Interviewer: Our target is RidA, an enamine deaminase from Gammaproteobacteria, and the site is awkward. Much of it is greasy and rich in proline, with an aromatic loop alongside, yet acidic side chains and exposed backbone sit among those surfaces. A binder has to cover the grease without leaving the polar groups unsatisfied. The two chains are these.
Target: MKIKHINPKTLFDSNPYAFTQVVVTKGKRMIHCSGQTACDKKMNFVGVGDLAAQAECALANLGLALAAAGAGPEHVARIRMYVVQYKPDYLPIIGAAIGKFFAPHPPPANTLIGVQSLALPEFMIEIEATAVID
Starting binder: SLFEDPDFREFLRPFARGAYLELRAESGGRLSEAEYVRILQERFGFTDPELRRLFRRFLREAIREDRRRAARS

Computed backbone of the complex, before any changes:
């Protein structure tokens, strides 16, 4: 599996914001992870009302989903993040969580958007991913 | 508090530096420290007073470090 992280000079430098502008992958298998939320395997809520705790939990669950397919954070080409009633103060909170999860690897491509609600009202963030392995 | 967390602060510091360097490039380096801080505070729209204070602190650090490097040349 080969992965390239590209921040072209024609676009702003995204690395301080914990995402890469372009990720190119070449590998035998694509792994598609369902969106992960802040819950345990019995679907008990984790970190209700606490975005940082929920981001950490959702990313930990993403790690478990990746591991089930034989992948880790270094294999992730892109993520998408859905944040309930997004506000600007959330940006560095989410960025810190992303940076911690993917370190020491470069961050993946990302789409970060606000939504009105998620499947259950206690969820503040949902994170899906695509990864590539051989 | 999250804003006292060393891991959060070590993310926010390069975040602030990156934001400053982009605005410096856009402005051709013609802004004062106060103007950089004011514009970047408005650009990101942070509302929490402790986040705003911490971001301003790291912006000032980045600007002053950049100017010290320029002065050594």
């Amino acid at each position: 599996m080969k992965i390239k992280h590209i921040n072209p000079k024609t676009l702003f430098d995204s690395n301080p914001y914990a995402f890469t502008q372009v990720v190119v992958t070449k590998g035998k298998r694509m792994i598609h992870c369902s969106g992960q939320t802040a819950c345990d395997k019995k679907m008990n809520f984790v970190g209700v009302g606490d975005l940082a705790a929920q981001a950490e939990c959702a990313l930990a669950n993403l790690g478990l989903a990746l591991a089930a397919a034989g992948a880790g954070p270094e294999h992730v080409a892109r993520i998408r993040m859905y944040v309930v009633q997004y506000k600007p103060d959330y940006l560095p909170i989410i960025g810190a969580a992303i940076g911690k999860f993917f370190a020491p690897h470069p961050p993946p491509a990302n789409t970060l958007i606000g939504v009105q609600s998620l499947a259950l009202p206690e969820f503040m963030i949902e994170i899906e991913a695509t990864a590539v392995i051989d | 508090s999250l804003f006292e967390d060393p891991d959060f602060r070590e993310f926010l510091r390069p975040f602030a530096r990156g934001a400053y360097l982009e605005l410096r490039a856009e402005s051709g380096g013609r802004l004062s420290e106060a103007e950089y801080v004011r514009i970047l505070q408005e650009r990101f729209g942070f509302t929490d007073p402790e986040l705003r204070r911490l971001f301003r602190r790291f912006l000032r650090e980045a600007i002053r470090e950049d100017r010290r490097r320029a002065a050594r040349s």
How does the starting binder handle that problem?

Designer: Mostly with phenylalanines. In the model, the binder's F8 and F11 on helix 1 lie against the target's P92 and its neighbours, while F15 and F44 share the target's Y17 and L91. F46, in the loop after helix 2, covers P88, D89 and P92. For the polar part, E22's side chain hydrogen-bonds to the backbone of D13, and the backbones of T47 and D48 hydrogen-bond to D89. All of this is computed, structures and binding effects alike, and only experiments could confirm it.

Interviewer: Take the F8->M/P14->E mutant, with both mutations on helix 1. Is it likely to be harmful to binding?

Designer: No, likely neutral: the prediction is about level with the working design, which stays as it was. F8 sits on the target's P92 and I93; M8 sits on I93 and A96 instead. Residue 14 is only marginally near P16 either way. Methionine is also large and nonpolar, which may be why the exchange costs so little.

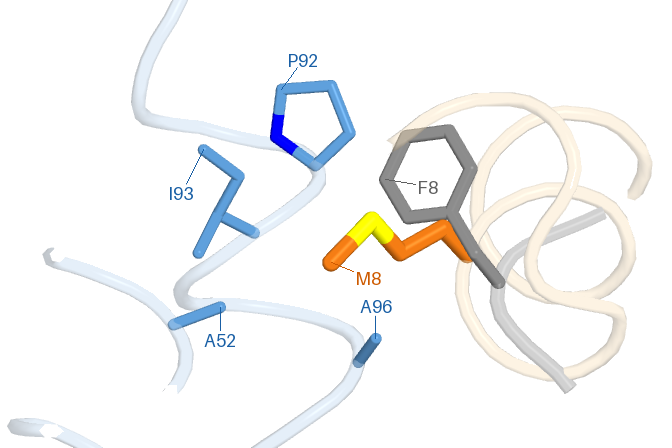
F8->M near the target's A52, P92, I93 and A96, with the old side chain in gray, the new one in orange and the target's residues in blue. Each close-up shows one of several predicted models, with close polar atoms joined by dashes; some don't hold up in repeat predictions, and the text doesn't count them.

Interviewer: Next, F44->Y on helix 2 with D48->E in the loop that follows. Is complex formation with the target favoured or disfavoured?

Designer: Disfavoured, and by a large margin in the prediction, so neither mutation is kept. F44 rests on the target's Y17 and L91. Y44 keeps Y17, even adding a hydrogen bond to it, but loses L91. E48 retains the backbone hydrogen bond to D89. Tyrosine's polar hydroxyl may suit this greasy spot poorly, though the pair doesn't isolate it.

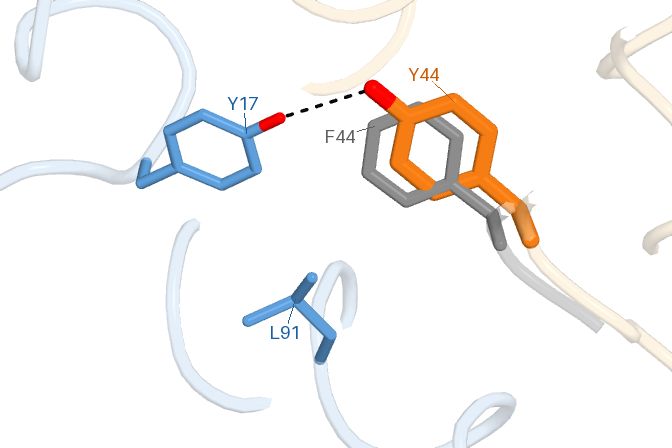
F44->Y beside the target's Y17 and L91.

Interviewer: Now E22->R, towards the end of helix 1, together with F44->L. Does this mutant hurt or help the binder's binding to the target?

Designer: It hurts, with a much weaker complex predicted, and the working design is unchanged. E22 touches the target's F12 and bonds to D13's backbone; F44 covers Y17 and L91. For the mutant, the model gives no arrangement reliable enough to read new contacts from. Leucine lacks the aromatic ring that F44 offers Y17, which may contribute, but arginine's share can't be separated.

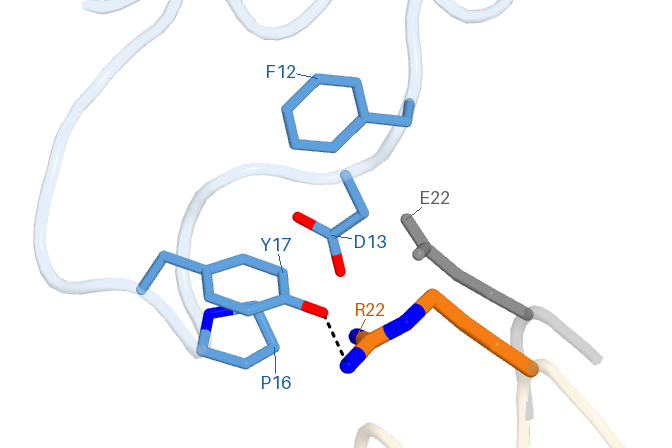
E22->R near the target's F12, D13, P16 and Y17.

Interviewer: Here is a statement: F15->L/F46->L, one mutation on helix 1 and one in the loop after helix 2, would impair recognition of the target. True?

Designer: True, recognition would be severely impaired, according to the prediction. The working design keeps both phenylalanines. F15 lies on the target's Y17 and L91, and F46 on P88, D89 and P92. With two leucines, the predicted complex is too uncertain to show what replaces those contacts. Both positions stay greasy but lose their rings, so aromaticity may matter at one or both.

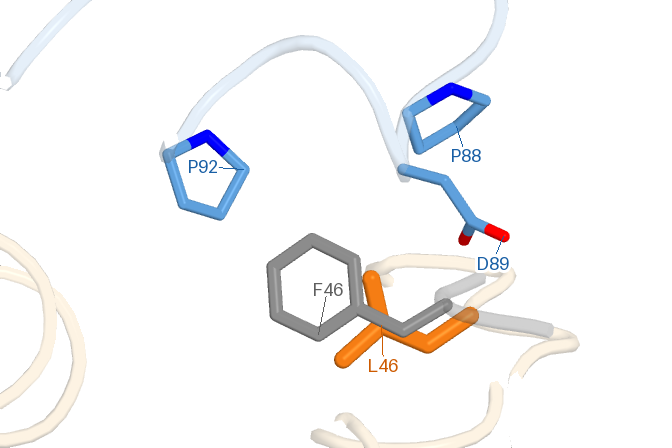
F46->L near the target's P88, D89 and P92.

Interviewer: Then F15->Y/F44->L, on helices 1 and 2. How does it change binding to the target?

Designer: It erodes binding badly, by the model's estimate, and is not carried forward. Both original phenylalanines contact the same two target residues, Y17 and L91, so this mutant alters both sides of a shared contact. No dependable pose emerges to show what Y15 and L44 do. One change adds a hydroxyl and the other removes a ring; either could be responsible.

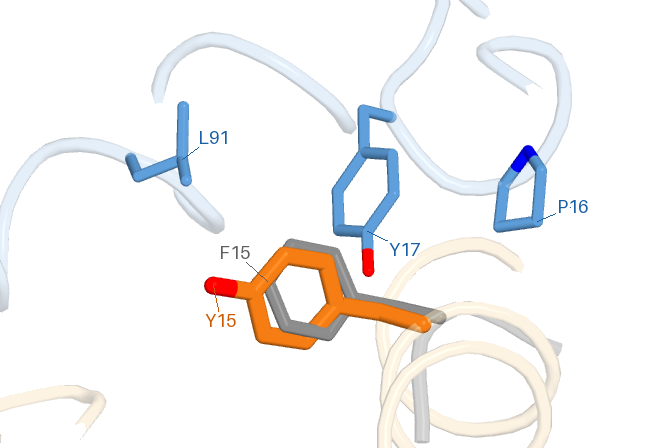
F15->Y near the target's P16, Y17 and L91.

Interviewer: What about F8->Y on helix 1 with L51->I on helix 3? Is that likely to be harmful to binding?

Designer: Yes, likely harmful: the predicted binding is plainly worse, though not a collapse, and the working design stands. Y8 keeps F8's contacts with the target's P92 and I93 and also reaches A96. L51 touches D89 and P92, whereas I51 touches only D89. Elsewhere, F44 loses L91. The lost nonpolar contacts may explain the drop, but the two mutations aren't tested apart.

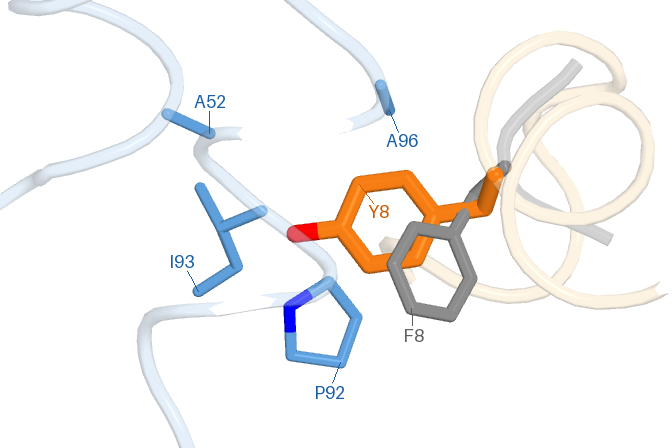
F8->Y near the target's A52, P92, I93 and A96.

Interviewer: Consider R9->Q/E22->N, both on helix 1. Is complex formation favoured or disfavoured?

Designer: Favoured. The predicted improvement is clear, so Q9 and N22 both enter the working design. E22 touches the target's F12 and bonds to D13's backbone. N22 gives up F12, keeps the D13 bond and adds a hydrogen bond to Y17, which may account for the gain. F3 also picks up I93, while F11 lets go of Y17. Residue 9 has no steady target contact before or after, but its contribution remains untested.

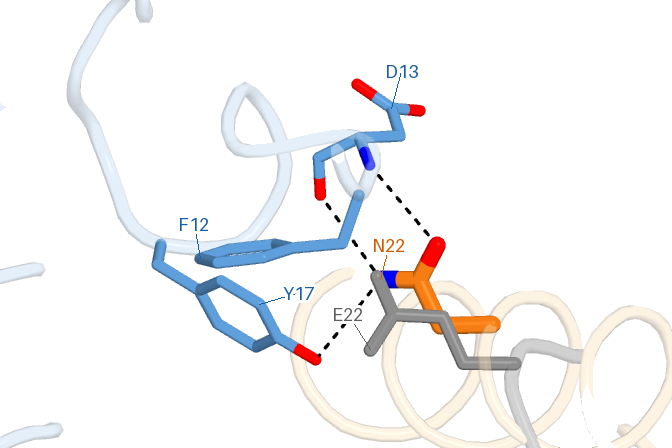
E22->N near the target's F12, D13 and Y17.

Interviewer: On that new background, F15->Y comes with F44->Y. Does the pair hurt or help binding to the target?

Designer: It hurts, and the predicted loss is large. F15 and F44 therefore stay. They hold the target's Y17 and L91 between them, and with two tyrosines the model can't place the complex with any confidence. Both mutations keep a ring but add a polar hydroxyl, so a ring alone may not be enough here.

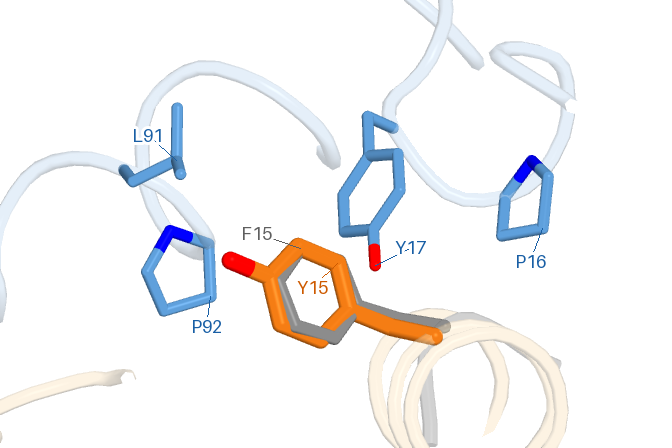
F15->Y near the target's P16, Y17, L91 and P92.

Interviewer: Another statement: N22->D/D48->E, on helix 1 and in the loop before helix 3, would impair recognition of the target. True?

Designer: True, recognition would be impaired, with a plain loss predicted, and N22 and D48 are retained. N22 hydrogen-bonds to the target's D13 backbone and to Y17; D22 has only a marginal approach to Y17. E48 keeps its backbone bond to D89, but its acidic side chain still sits near that acid. L12 gains P92 and F3 loses I93. The missing hydrogen bonds at position 22 are a plausible cause, not an isolated one.

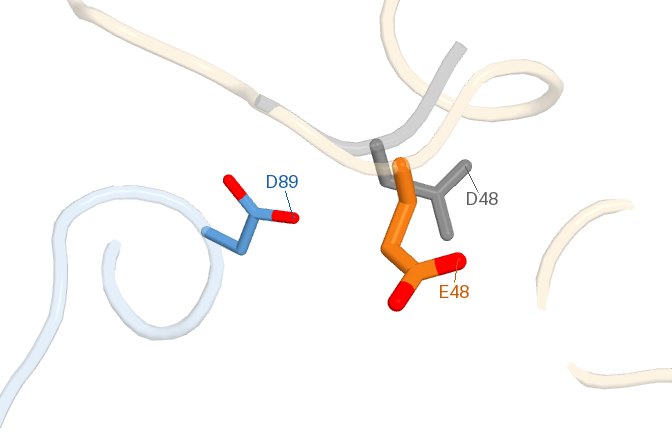
D48->E beside the target's D89.

Interviewer: Next is F11->W/F46->D, on helix 1 and in the loop after helix 2. How does it change binding?

Designer: It erodes binding heavily in the prediction, leaving the working design untouched. F11 covers the target's A18, P92, G95 and A96, while F46 covers P88, D89 and P92. The mutant has no trustworthy modelled pose, so its new contacts are unknown. An aspartate at 46 would swap a greasy ring for a negative charge near D89, a likely problem, though tryptophan's effect is hidden behind it.

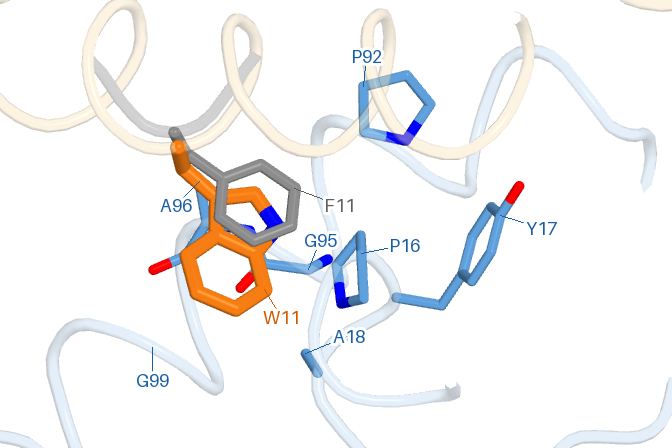
F11->W near the target's P16, Y17, A18, P92, G95, A96 and G99.

Interviewer: Now L12->F on helix 1 with R43->Q on helix 2. Is this mutant likely to be harmful?

Designer: No, likely beneficial: a clear gain is predicted, and F12 and Q43 join Q9 and N22 in the working design. L12 only just reaches the target's P92, whereas F12 makes a proper contact with it. A larger aromatic side chain can cover more of a proline, which may be the reason. Residue 43 has no steady target contact in either form, so any effect it has can't be read from the interface.

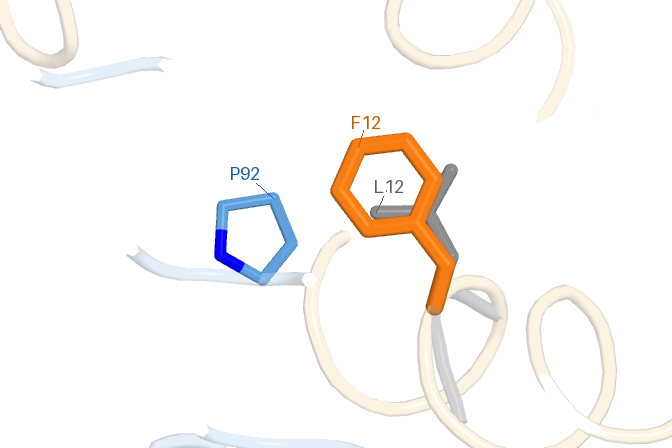
L12->F beside the target's P92.

Interviewer: With those in place, D7->G/P14->K puts two mutations on helix 1. Is complex formation favoured or disfavoured?

Designer: Neither; formation is predicted to be essentially unaffected, and the working design keeps D7 and P14. Residue 7 has no steady target contact before or after. P14 and K14 both sit at the fringe, only marginally near the target's P16. With so little contact at stake, a flat result is unsurprising.

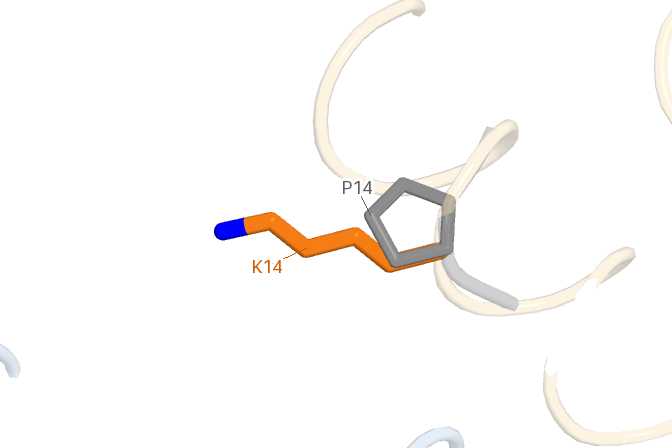
P14->K, where no target residue is close enough to be drawn.

Interviewer: Does F12->G/L51->Y, on helices 1 and 3, hurt or help the binder's binding?

Designer: It hurts, with a steep predicted loss, so F12 and L51 remain. F12 covers the target's P92; G12 has no side chain to do so and makes no steady contact. Y51 keeps P92 but drops D89. F3 also loses I93, and F46 loses D89. A new salt bridge between the binder's D7 and the target's K100 doesn't offset this. Missing nonpolar contact may be the main cost, but the pair leaves the blame shared.

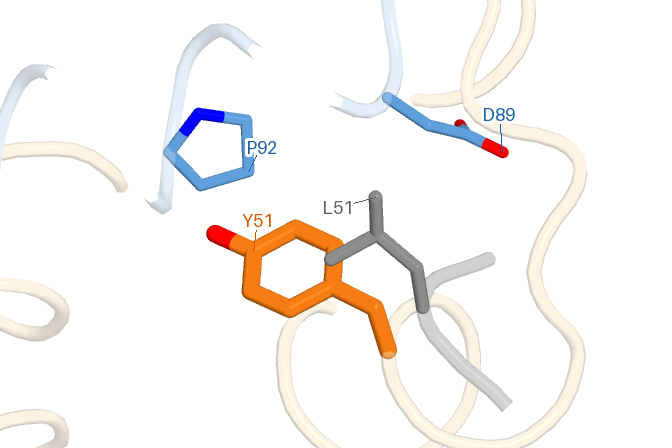
L51->Y near the target's D89 and P92.

Interviewer: Statement: F12->A/N22->K, both on helix 1, would impair recognition of the target. True?

Designer: True, recognition would be strongly impaired in the prediction, and neither mutation is adopted. F12 supplies the contact with the target's P92, and N22 the hydrogen bonds to D13's backbone and Y17. The model offers no firm pose for the mutant, so the fate of those contacts is unclear. Alanine is far smaller than phenylalanine and may cover P92 poorly; lysine's part is unresolved.

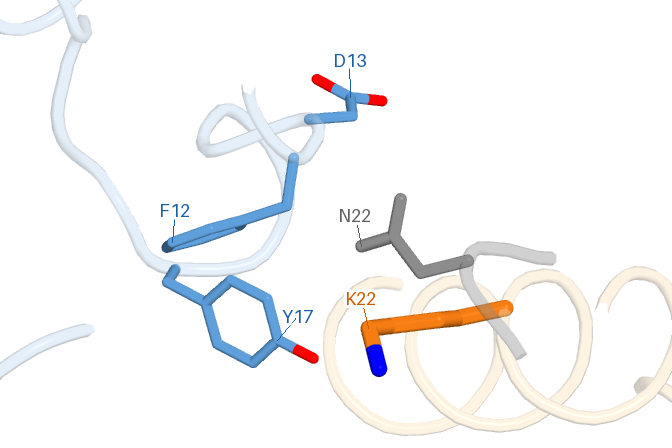
N22->K near the target's F12, D13 and Y17.

Interviewer: And N22->Q on helix 1 with F46->L in the loop after helix 2: how does that change binding?

Designer: It erodes binding, again by a wide predicted margin, and the working design is kept. Q22 has the same amide group as N22 on a longer chain, yet the hydrogen bonds to the target's D13 and Y17 disappear. L46 is left with faint contacts to P88 and D89 and none to P92. A19 loses Y17 as well, while D7 gains a salt bridge with K100. Weakened contact at both mutated positions fits the result, without dividing the blame.

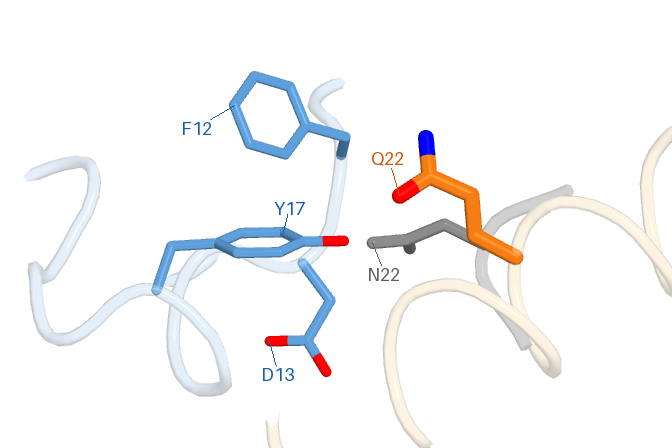
N22->Q near the target's F12, D13 and Y17.

Interviewer: Consider F3->H in the first loop with F11->D on helix 1. Is it likely to be harmful to binding?

Designer: Yes, likely very harmful, and the working design stays put. F3 touches the target's I93; H3 has no steady contact. F11 covers A18, P92, G95 and A96, but D11 keeps only A96. L2 loses A52, A19 loses Y17, and N22 loses its bond to Y17. A charged aspartate is a poor replacement for a greasy ring here, which probably matters, though histidine may add to the loss.

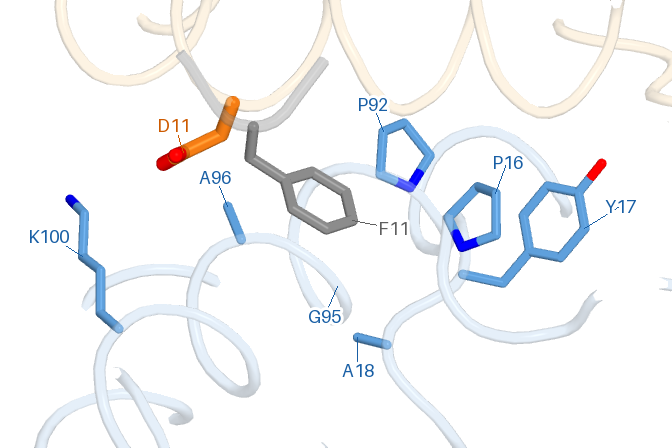
F11->D near the target's P16, Y17, A18, P92, G95, A96 and K100.

Interviewer: So which design comes out ahead overall?

Designer: The one completed by L12->F/R43->Q, which also carries R9->Q/E22->N. It is predicted to bind far better than the starting design, with a confident modelled interface.
Final binder: SLFEDPDFQEFFRPFARGAYLNLRAESGGRLSEAEYVRILQEQFGFTDPELRRLFRRFLREAIREDRRRAARS

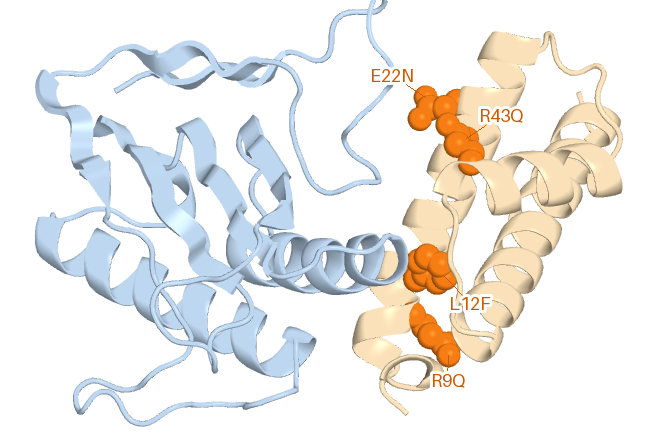
The whole final complex, with the target in pale blue, the binder in pale orange and the side chains that differ from the start as orange spheres.

Interviewer: What, then, does this target want from a binder?

Designer: The predictions favor phenylalanine at 15 and 44, against the target's Y17 and L91, and at 46, against P88, D89 and P92. Leucine and tyrosine at 15 and 44, and leucine and aspartate at 46, all appear in mutants with large predicted losses. Position 11 also favors phenylalanine over tryptophan or aspartate. At 12, phenylalanine looks better than leucine for covering P92, while glycine and alanine accompany steep losses. Position 8 is more forgiving: methionine holds level, though tyrosine falls in a weaker pair. Leucine at 51 and phenylalanine at 3 are also worth keeping.

For the polar part, asparagine at 22 is favored, reaching D13's backbone and Y17. Aspartate, glutamine and lysine there all come with losses, as does arginine in place of the original glutamate. The backbone bonds from 47 and 48 to D89 seem worth preserving, but they don't secure binding alone: D48->E keeps one in both of its losing pairs. Position 14, at the edge, tolerates either charge.

What to avoid is polarity or lost bulk in the greasy core, and reliance on a D7 salt bridge to K100, which appears only in mutants with large losses. Since every mutant pairs two mutations, these are leanings for each position, not separate proofs.